Scientist: The target is the HTH luxR-type domain-containing protein from Actinomycetes, and the binder is an 89-residue minibinder. I want to understand the surface it covers and what each mutation does there. These are the starting sequences.
Target: MRTVAAGAAILSPAVIRRLIDHVADPLAGPRRARARERLTALTGREREVALALGRGLSNAEIGAELGMSVPTAKGHVSRLLSKLDLNNRVQVALLVHDADLPD
Starting binder: SSKEQDEILKELYKDDPEGKKVLKKAKNQKNYSEEEVEDFQVIFLKGLKKQGKKDPKKAKETIRRILKVVLGDDDITEEKLDKIFKFIQ

Here is the predicted structure of the unmutated complex.
Amino acid sequence: MRTVAAGAAILSPAVIRRLIDHVADPLAGPRRARARERLTALTGREREVALALGRGLSNAEIGAELGMSVPTAKGHVSRLLSKLDLNNRVQVALLVHDADLPD
Amino acid sequence: SSKEQDEILKELYKDDPEGKKVLKKAKNQKNYSEEEVEDFQVIFLKGLKKQGKKDPKKAKETIRRILKVVLGDDDITEEKLDKIFKFIQ
Repeated sequence: MRTVAAGAAILSPAVIRRLIDHVADPLAGPRRARARERLTALTGREREVALALGRGLSNAEIGAELGMSVPTAKGHVSRLLSKLDLNNRVQVALLVHDADLPD
Repeated sequence: SSKEQDEILKELYKDDPEGKKVLKKAKNQKNYSEEEVEDFQVIFLKGLKKQGKKDPKKAKETIRRILKVVLGDDDITEEKLDKIFKFIQ
């Protein structure tokens, strides 16, 4: 089985369709305010993890930056996905982008 | 094609050290976990935002090229482009 080149993995039809679906959402009007409201459901620690995901950090990098183990960081990622009813890290990044939060 | 997708990313990341790190890592690695791919995809979205701020005309052309190459969508409307472009700003 052939290994997919990096460009095809990154620019997959799924991620491009997700971007299109996100920007075409009819509830996109007050997107920033709604995104900020959704982030209030997170603990302070989970919010820090969400912001790090919006920067593209790995679980190891999150752990290094926030002073937690890799398994602990992974646990926070899992919990915030559940709280936000999201399925993956790209969806978290889209939400964080919409919220337009400082750093 | 996958070669075209690689060329799009190389052009996008030309002045983006973070994106260049992704390309270097991808060159040295054969397989990626789902999480690694997702993190690369986040950095791609950030790269589009950086390009959109720096050179809006170029960013629109990058998006058009992506839609054509990835989805095969030769009938890309200006409305679709404007929605995506507004998002990345």

Colleague: The binder covers a largely greasy surface built from several target helices. One stretch runs from Ala5 through Ile20, with Pro13 and Ile16 within it. Beside it lie His22 and Val23, and near the chain's end Val90, Ala93, Leu94 and His97. Polar and charged groups sit at the edge, notably Asn59 and Arg89. The binder's helix 3 runs through the middle of the interface, with helices 1, 4 and 5 around it. Keep in mind that the structures and the binding changes alike come from a computational model scoring predicted interfaces, not from measurements.

Scientist: Start with helix 3 of the binder. What does K46Q do?

Colleague: It ranks lower than the parent, so Lys46 stays. In the parent, binder Lys46 hydrogen-bonds to the backbone of target Arg55 and lies against that residue. Gln46 bonds to the backbone of target Gly54 instead and loses Arg55. Binder Ile8 also loses its contact with target Leu11. Glutamine is shorter and uncharged, which probably makes it a poor stand-in here, even though it can still hydrogen-bond.

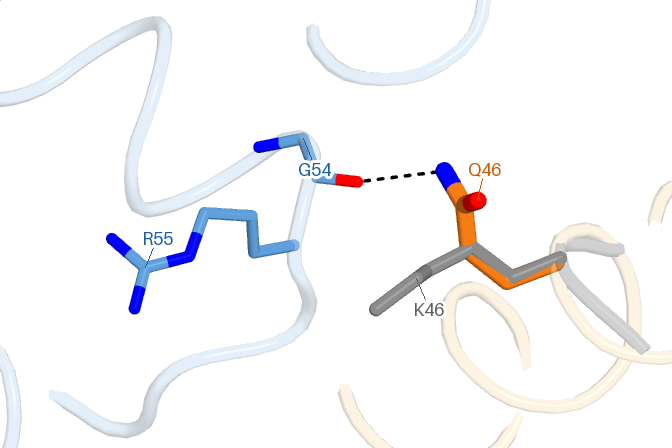
Close-up of K46Q with target residues Gly54 and Arg55; the old side chain is gray, the new one orange and the target's residues blue. The close-ups each come from a single predicted structure, whose polar contacts are dashed; the text counts only contacts that most of the models share.

Scientist: On helix 1, D6E keeps the negative charge. How does that design do?

Colleague: Predicted affinity falls, and the parent is unchanged. Binder Asp6 hydrogen-bonds to the backbone of target Gly7. Glu6 loses that bond and keeps little more than a graze against the same glycine. The charge is the same, so the likely problem is the extra length of glutamate.

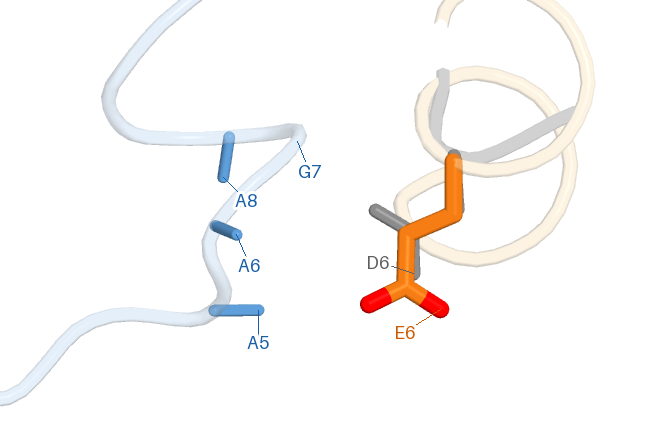
Close-up of D6E with target residues Ala5, Ala6, Gly7 and Ala8.

Scientist: Now helix 4, where L71N swaps a greasy side chain for a polar one.

Colleague: This design ranks lower, and Leu71 remains. Binder Leu71 touches target Pro13, Ile16 and Arg17, whereas Asn71 reaches only Ile16. Asparagine is smaller and polar, so it probably gives less to a patch containing proline and isoleucine.

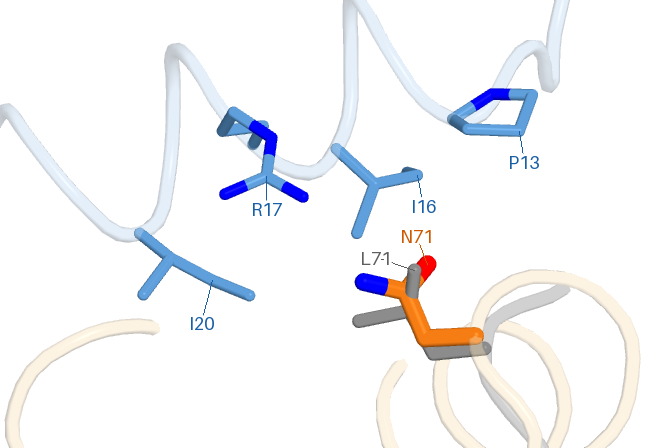
Close-up of L71N with target residues Pro13, Ile16, Arg17 and Ile20.

Scientist: V42F, in helix 3, goes the other way and adds greasy bulk.

Colleague: Predicted affinity falls sharply, so the parent keeps Val42. That valine sits against target Gly54, Gly56, Val90 and Ala93, all small or modest in size. With Phe42 the model no longer settles on a binding pose it trusts, so there are no new contacts to read. The likeliest reason is size: phenylalanine may be too large for the space valine fills.

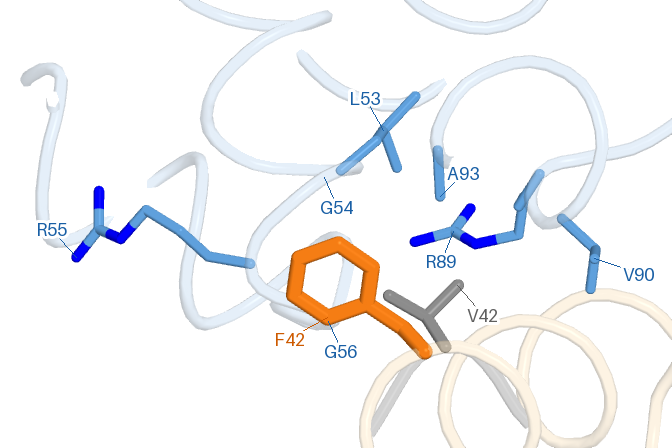
Close-up of V42F, laid onto the earlier design's pose, with target residues Leu53, Gly54, Arg55, Gly56, Arg89, Val90 and Ala93.

Scientist: Back on helix 1, what about Q5I?

Colleague: It ranks far lower, and Gln5 stays. Binder Gln5 touches target Gly7, Ala8 and Leu11 and hydrogen-bonds to the backbone of Ala8. Ile5 keeps Gly7 and Leu11 but loses Ala8 and the bond, which an isoleucine side chain cannot make. The loss spreads: binder Asp6 drops its bond to Gly7, Ile8 leaves Leu11, and Phe44 leaves Ile16. Losing a polar side chain here plausibly contributes to the drop.

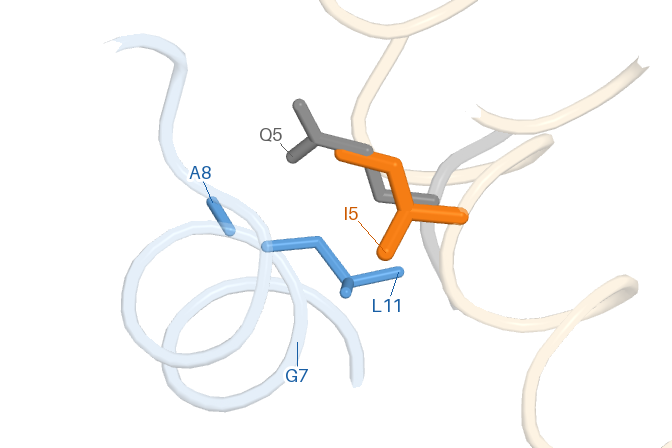
Close-up of Q5I with target residues Gly7, Ala8 and Leu11.

Scientist: F44W, in helix 3, puts a larger aromatic ring against the target.

Colleague: Predicted affinity falls by a large margin, and Phe44 is retained. On contacts alone that is surprising. Trp44 keeps target Ile10, Leu11 and Ile16 and adds a hydrogen bond to the backbone of Ile10. Elsewhere, binder Asn31, Tyr32 and Phe40 pick up Thr3, Ala6 and Ala9. But helix 1 pays: Gln5 loses Gly7, Asp6 loses its bond to Gly7, and Ile8 loses Leu11. Tryptophan's extra bulk may disturb those neighbors more than its new contacts repay.

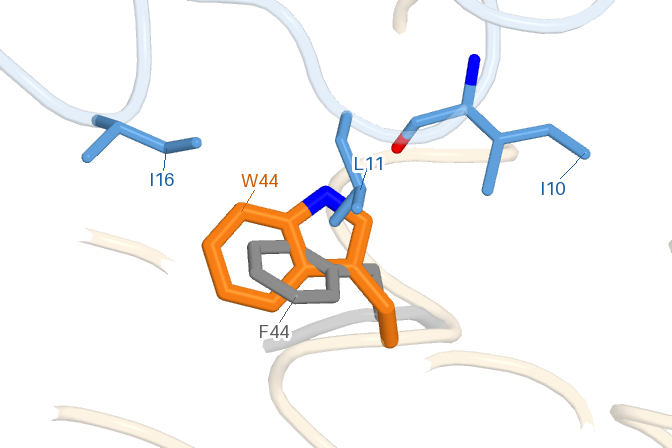
Close-up of F44W with target residues Ile10, Leu11 and Ile16.

Scientist: On helix 5, F87Y adds a single hydroxyl group.

Colleague: Predicted affinity rises, and this design becomes the new parent. Binder Phe87 already lies against target Leu19, His22, Val23, Leu94 and His97, with its own backbone hydrogen-bonded to His97. Tyr87 keeps all of that and also reaches Arg31 and Asp98. Its side chain hydrogen-bonds to His22, Asp98 and the backbone of Leu94. The gain probably comes from the hydroxyl, which lets the ring stay in greasy surroundings while bonding to polar groups nearby.

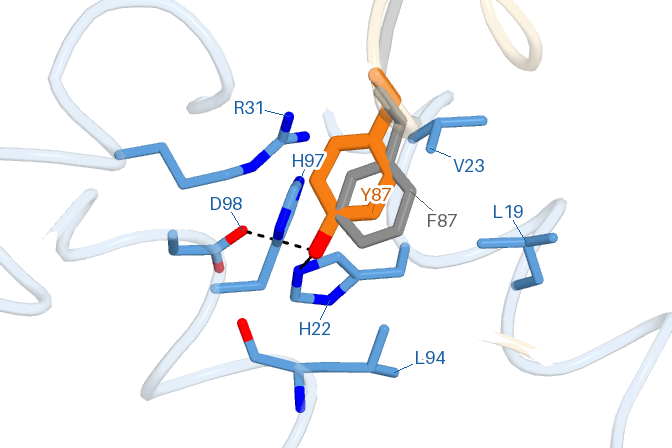
Close-up of F87Y with target residues Leu19, His22, Val23, Arg31, Leu94, His97 and Asp98.

Scientist: With Tyr87 in the parent, E35Q in helix 3 removes a charge but keeps nearly the same shape.

Colleague: It ranks far lower, so Glu35 stays. Binder Glu35 forms a salt bridge with target Arg89 and a hydrogen bond to Asn59. For Gln35 the model finds no pose it can stand behind. Since glutamine is close in size, the missing negative charge opposite Arg89 is the likely cause.

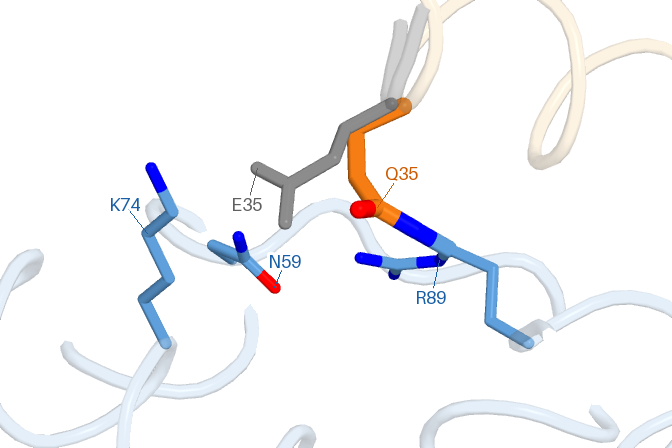
Close-up of E35Q with target residues Asn59, Lys74 and Arg89.

Scientist: K53R is also in helix 3, and it keeps the positive charge.

Colleague: Predicted affinity is essentially unchanged, and the parent is kept. Neither Lys53 nor Arg53 holds a steady contact with the target. The small shifts are elsewhere: binder Ala26 gains target Ala6, while Asn31 loses Met1. Swapping one positive side chain for another away from the contacts would be expected to matter little.

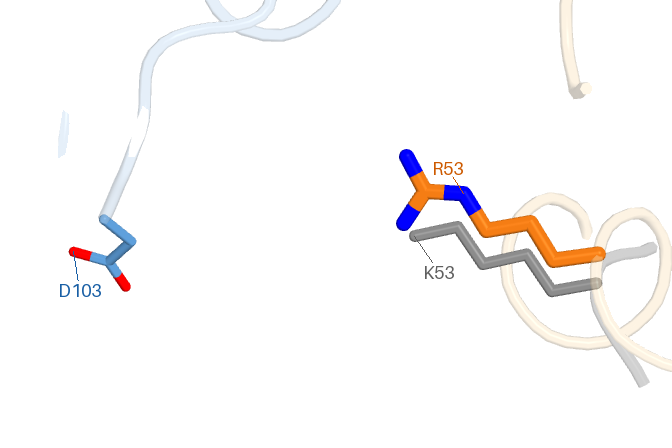
Close-up of K53R with target residue Asp103.

Scientist: Then E38P, again in helix 3.

Colleague: This one ranks far lower, and Glu38 remains. Binder Glu38 touches target Asn88, Arg89 and Val90 and hydrogen-bonds to the backbone of Arg89. With Pro38, the predicted complex is not one the model trusts. Proline fits poorly within a helix and cannot replace glutamate's side-chain bond, so either effect could be behind the drop.

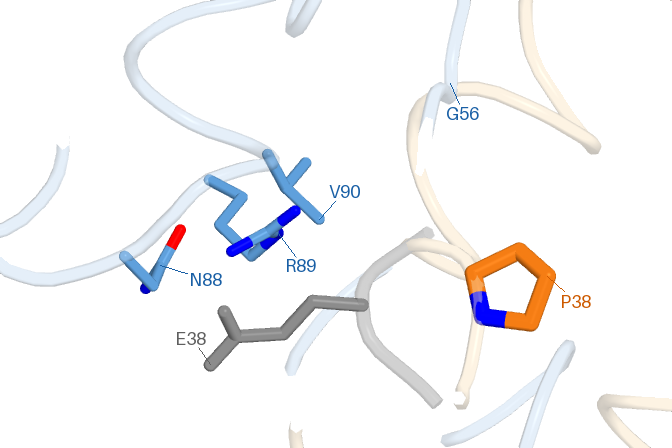
Close-up of E38P, laid onto the earlier design's pose, with target residues Gly56, Asn88, Arg89 and Val90.

Scientist: Return to position 5 on helix 1. What does Q5K do?

Colleague: It ranks higher, and Lys5 joins Tyr87 in the parent. The contacts don't explain why. Lys5 touches target Gly7, Ala8 and Leu11, just as Gln5 does in this parent. Some contacts even disappear: binder Asn31 with Met1, Lys49 with His97, and Leu71 with Arg17. Lysine brings a positive charge and a longer chain, but nothing listed shows which of these helps, if either does.

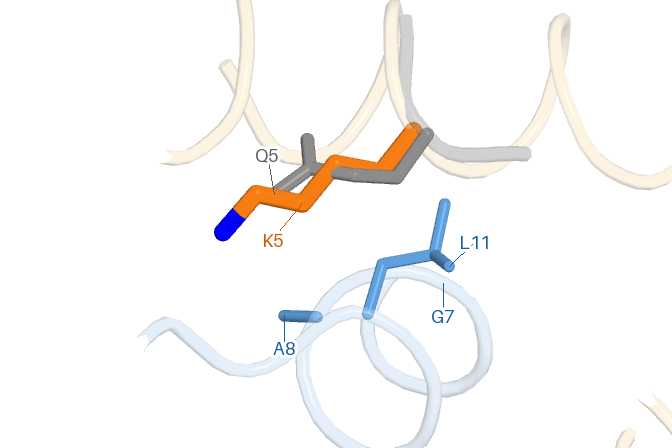
Close-up of Q5K with target residues Gly7, Ala8 and Leu11.

Scientist: Y87A cuts the helix 5 side chain back to almost nothing.

Colleague: Predicted affinity drops steeply, and Tyr87 stays. Ala87 still touches target Val23, and its backbone still bonds to His97. Gone are the contacts with Leu19, His22, Arg31, Leu94 and Asp98, along with the side-chain bonds to His22 and Asp98. Binder Lys49 gains His97, while Lys83 loses Val23. Alanine is probably just too small to replace the aromatic ring and its hydroxyl.

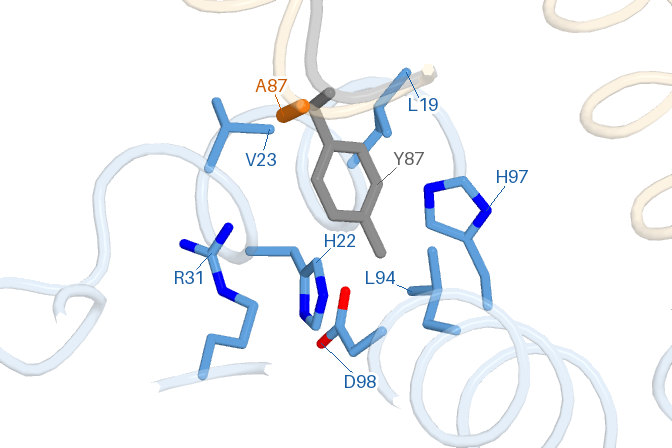
Close-up of Y87A with target residues Leu19, His22, Val23, Arg31, Leu94, His97 and Asp98.

Scientist: K46R revisits position 46, this time keeping the positive charge.

Colleague: It ranks lower than the parent, which keeps Lys46. Arg46 still lies against target Arg55 but loses the hydrogen bond to its backbone. Binder Lys80 gains Ile20, and Tyr87 loses Asp98. Charge alone therefore doesn't seem to be enough; arginine's different size and shape may suit this spot less well.

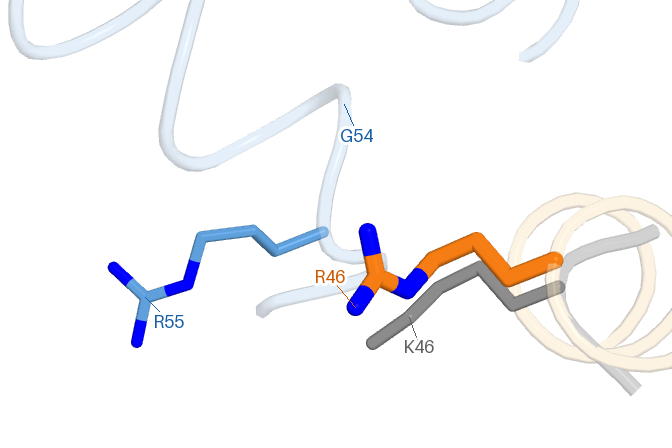
Close-up of K46R with target residues Gly54 and Arg55.

Scientist: And K5A, which trims the new lysine?

Colleague: Predicted affinity falls, so Lys5 is kept. Ala5 holds on to target Gly7 but loses Ala8 and Leu11. Binder Lys49 gains contact and a hydrogen bond with His97, and Ile84 gains Leu19, yet the design still ranks lower. The short alanine side chain likely gives up too much reach.

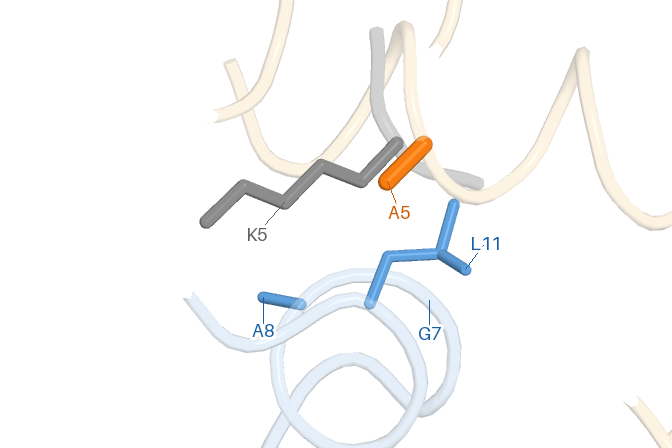
Close-up of K5A with target residues Gly7, Ala8 and Leu11.

Scientist: K27Y is in helix 2. Does it matter there?

Colleague: Yes: it ranks far lower, and Lys27 stays. Lys27 has no steady contact with the target, so the contacts can't account for the size of the fall. With Tyr27 the model loses confidence in how the two proteins fit together. A bulky aromatic ring in place of a charged chain might upset the fit, but that is a guess.

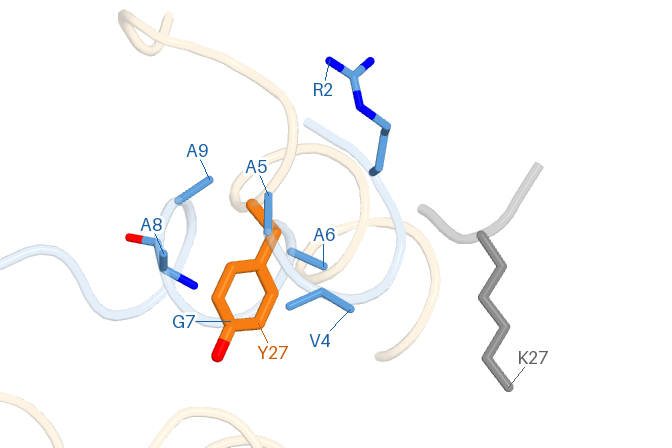
Close-up of K27Y, laid onto the earlier design's pose, with target residues Arg2, Val4, Ala5, Ala6, Gly7, Ala8 and Ala9.

Scientist: D39Y replaces an acid in helix 3 with an aromatic ring.

Colleague: Predicted affinity collapses, and the parent holds on to Asp39. Binder Asp39 forms a salt bridge with target Arg89 and also touches Gly56. The model gives no dependable pose for Tyr39. Tyrosine is bulkier and lacks the negative charge that pairs with Arg89, so both changes could hurt.

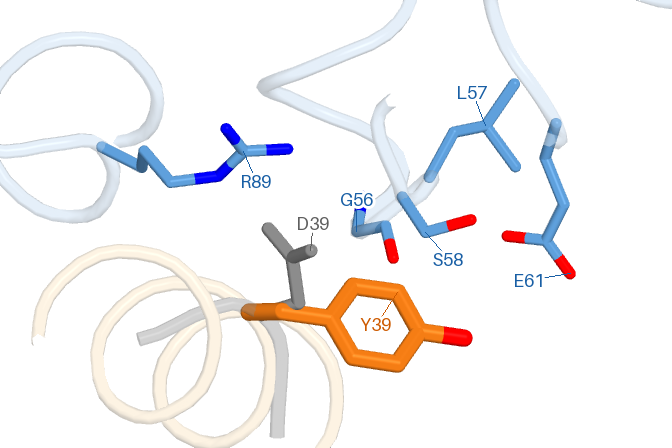
Close-up of D39Y, laid onto the earlier design's pose, with target residues Gly56, Leu57, Ser58, Glu61 and Arg89.

Scientist: I43Q, in the same helix, offers a polar side chain instead of a greasy one.

Colleague: It ranks lower, and Ile43 stays, although the contacts seem to improve. Ile43 has only marginal contact with target Arg55 and Gly56. Gln43 touches Gly56 and hydrogen-bonds to the backbone of Arg55. Binder Lys80 gains Ile20, Ile84 gains Leu19, and Tyr87 gains a bond to the backbone of Leu94. The listed contacts don't explain the fall; perhaps the greasy side chain matters to the binder itself.

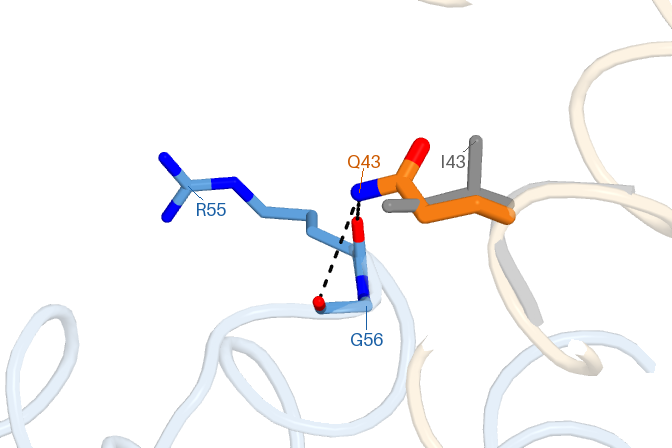
Close-up of I43Q with target residues Arg55 and Gly56.

Scientist: Next, E38S tries a small polar residue at position 38.

Colleague: This design ranks far lower, so Glu38 is kept. Again the model reaches no pose worth trusting, so the contacts of Ser38 can't be read. What is at stake is glutamate's contact with target Asn88, Arg89 and Val90, and its bond to the backbone of Arg89. Serine is much shorter and uncharged, so it probably can't fill that role.

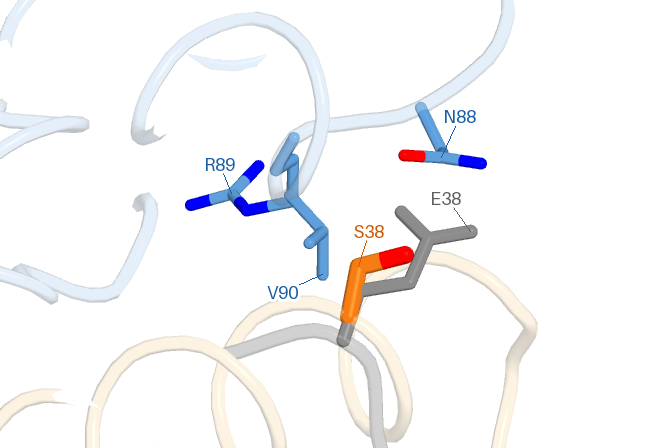
Close-up of E38S with target residues Asn88, Arg89 and Val90.

Scientist: And L71F, which enlarges the greasy side chain on helix 4?

Colleague: Predicted affinity falls, and Leu71 stays in the parent. Phe71 keeps target Pro13 and Ile16 and adds Arg17 and Ile20. Binder Lys49 gains contact and a hydrogen bond with His97, and Lys80 gains Ile20, while Lys83 loses Val23. More contact doesn't bring a better rank here; phenylalanine's bulk may carry a cost that the contact list doesn't show.

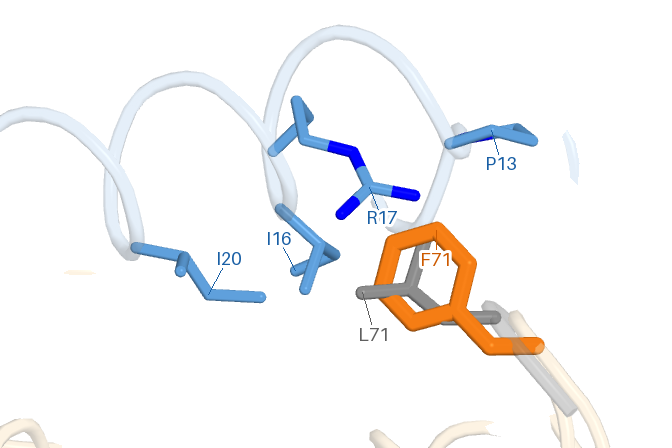
Close-up of L71F with target residues Pro13, Ile16, Arg17 and Ile20.

Scientist: So which design comes out on top?

Colleague: The parent carrying Q5K/F87Y. It ranks far higher than the starting design, and each mutation raises predicted affinity when it is added.
Final binder: SSKEKDEILKELYKDDPEGKKVLKKAKNQKNYSEEEVEDFQVIFLKGLKKQGKKDPKKAKETIRRILKVVLGDDDITEEKLDKIFKYIQ

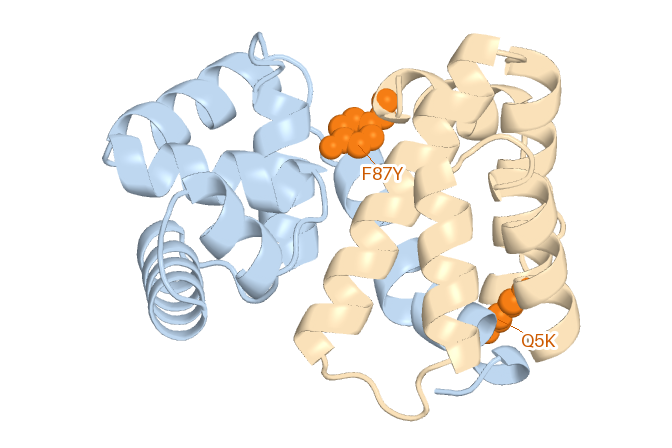
The whole final complex, with the target pale blue, the binder pale orange and the side chains that differ from the start shown as orange spheres.

Scientist: What does this target want from a binder, then?

Colleague: The predictions favor an aromatic ring with a hydroxyl at binder position 87, set among target Leu19, His22, Val23, Leu94 and Asp98. Phenylalanine does less well there, and alanine much worse. Around target Arg89 they favor acids: Glu35 and Asp39 for their charge, and Glu38, which also bonds to the backbone. Losing any of the three costs a great deal.

Size matters as much as chemistry. Valine at 42 and phenylalanine at 44 rank well above their bulkier replacements, and leucine at 71 beats both a small polar residue and a larger ring. Asp6 does better than the longer glutamate beside target Gly7. Lys46 beats both glutamine and arginine near Arg55, so neither a hydrogen bond nor a positive charge is enough alone. At position 5, lysine ranks best, ahead of glutamine, with alanine and isoleucine also losing ground, though its edge over glutamine remains unexplained.

What to avoid is extra bulk in the middle of the interface, lost acids near Arg89, and proline within helix 3. Don't judge by contacts alone, either: F44W, I43Q and L71F all gain some and still rank lower, and K27Y fails at a position with no steady contact. Other greasy residues, such as Leu9, Phe40 and Val70, also line the predicted interface, but no mutation tests them here, so their importance is only suggested.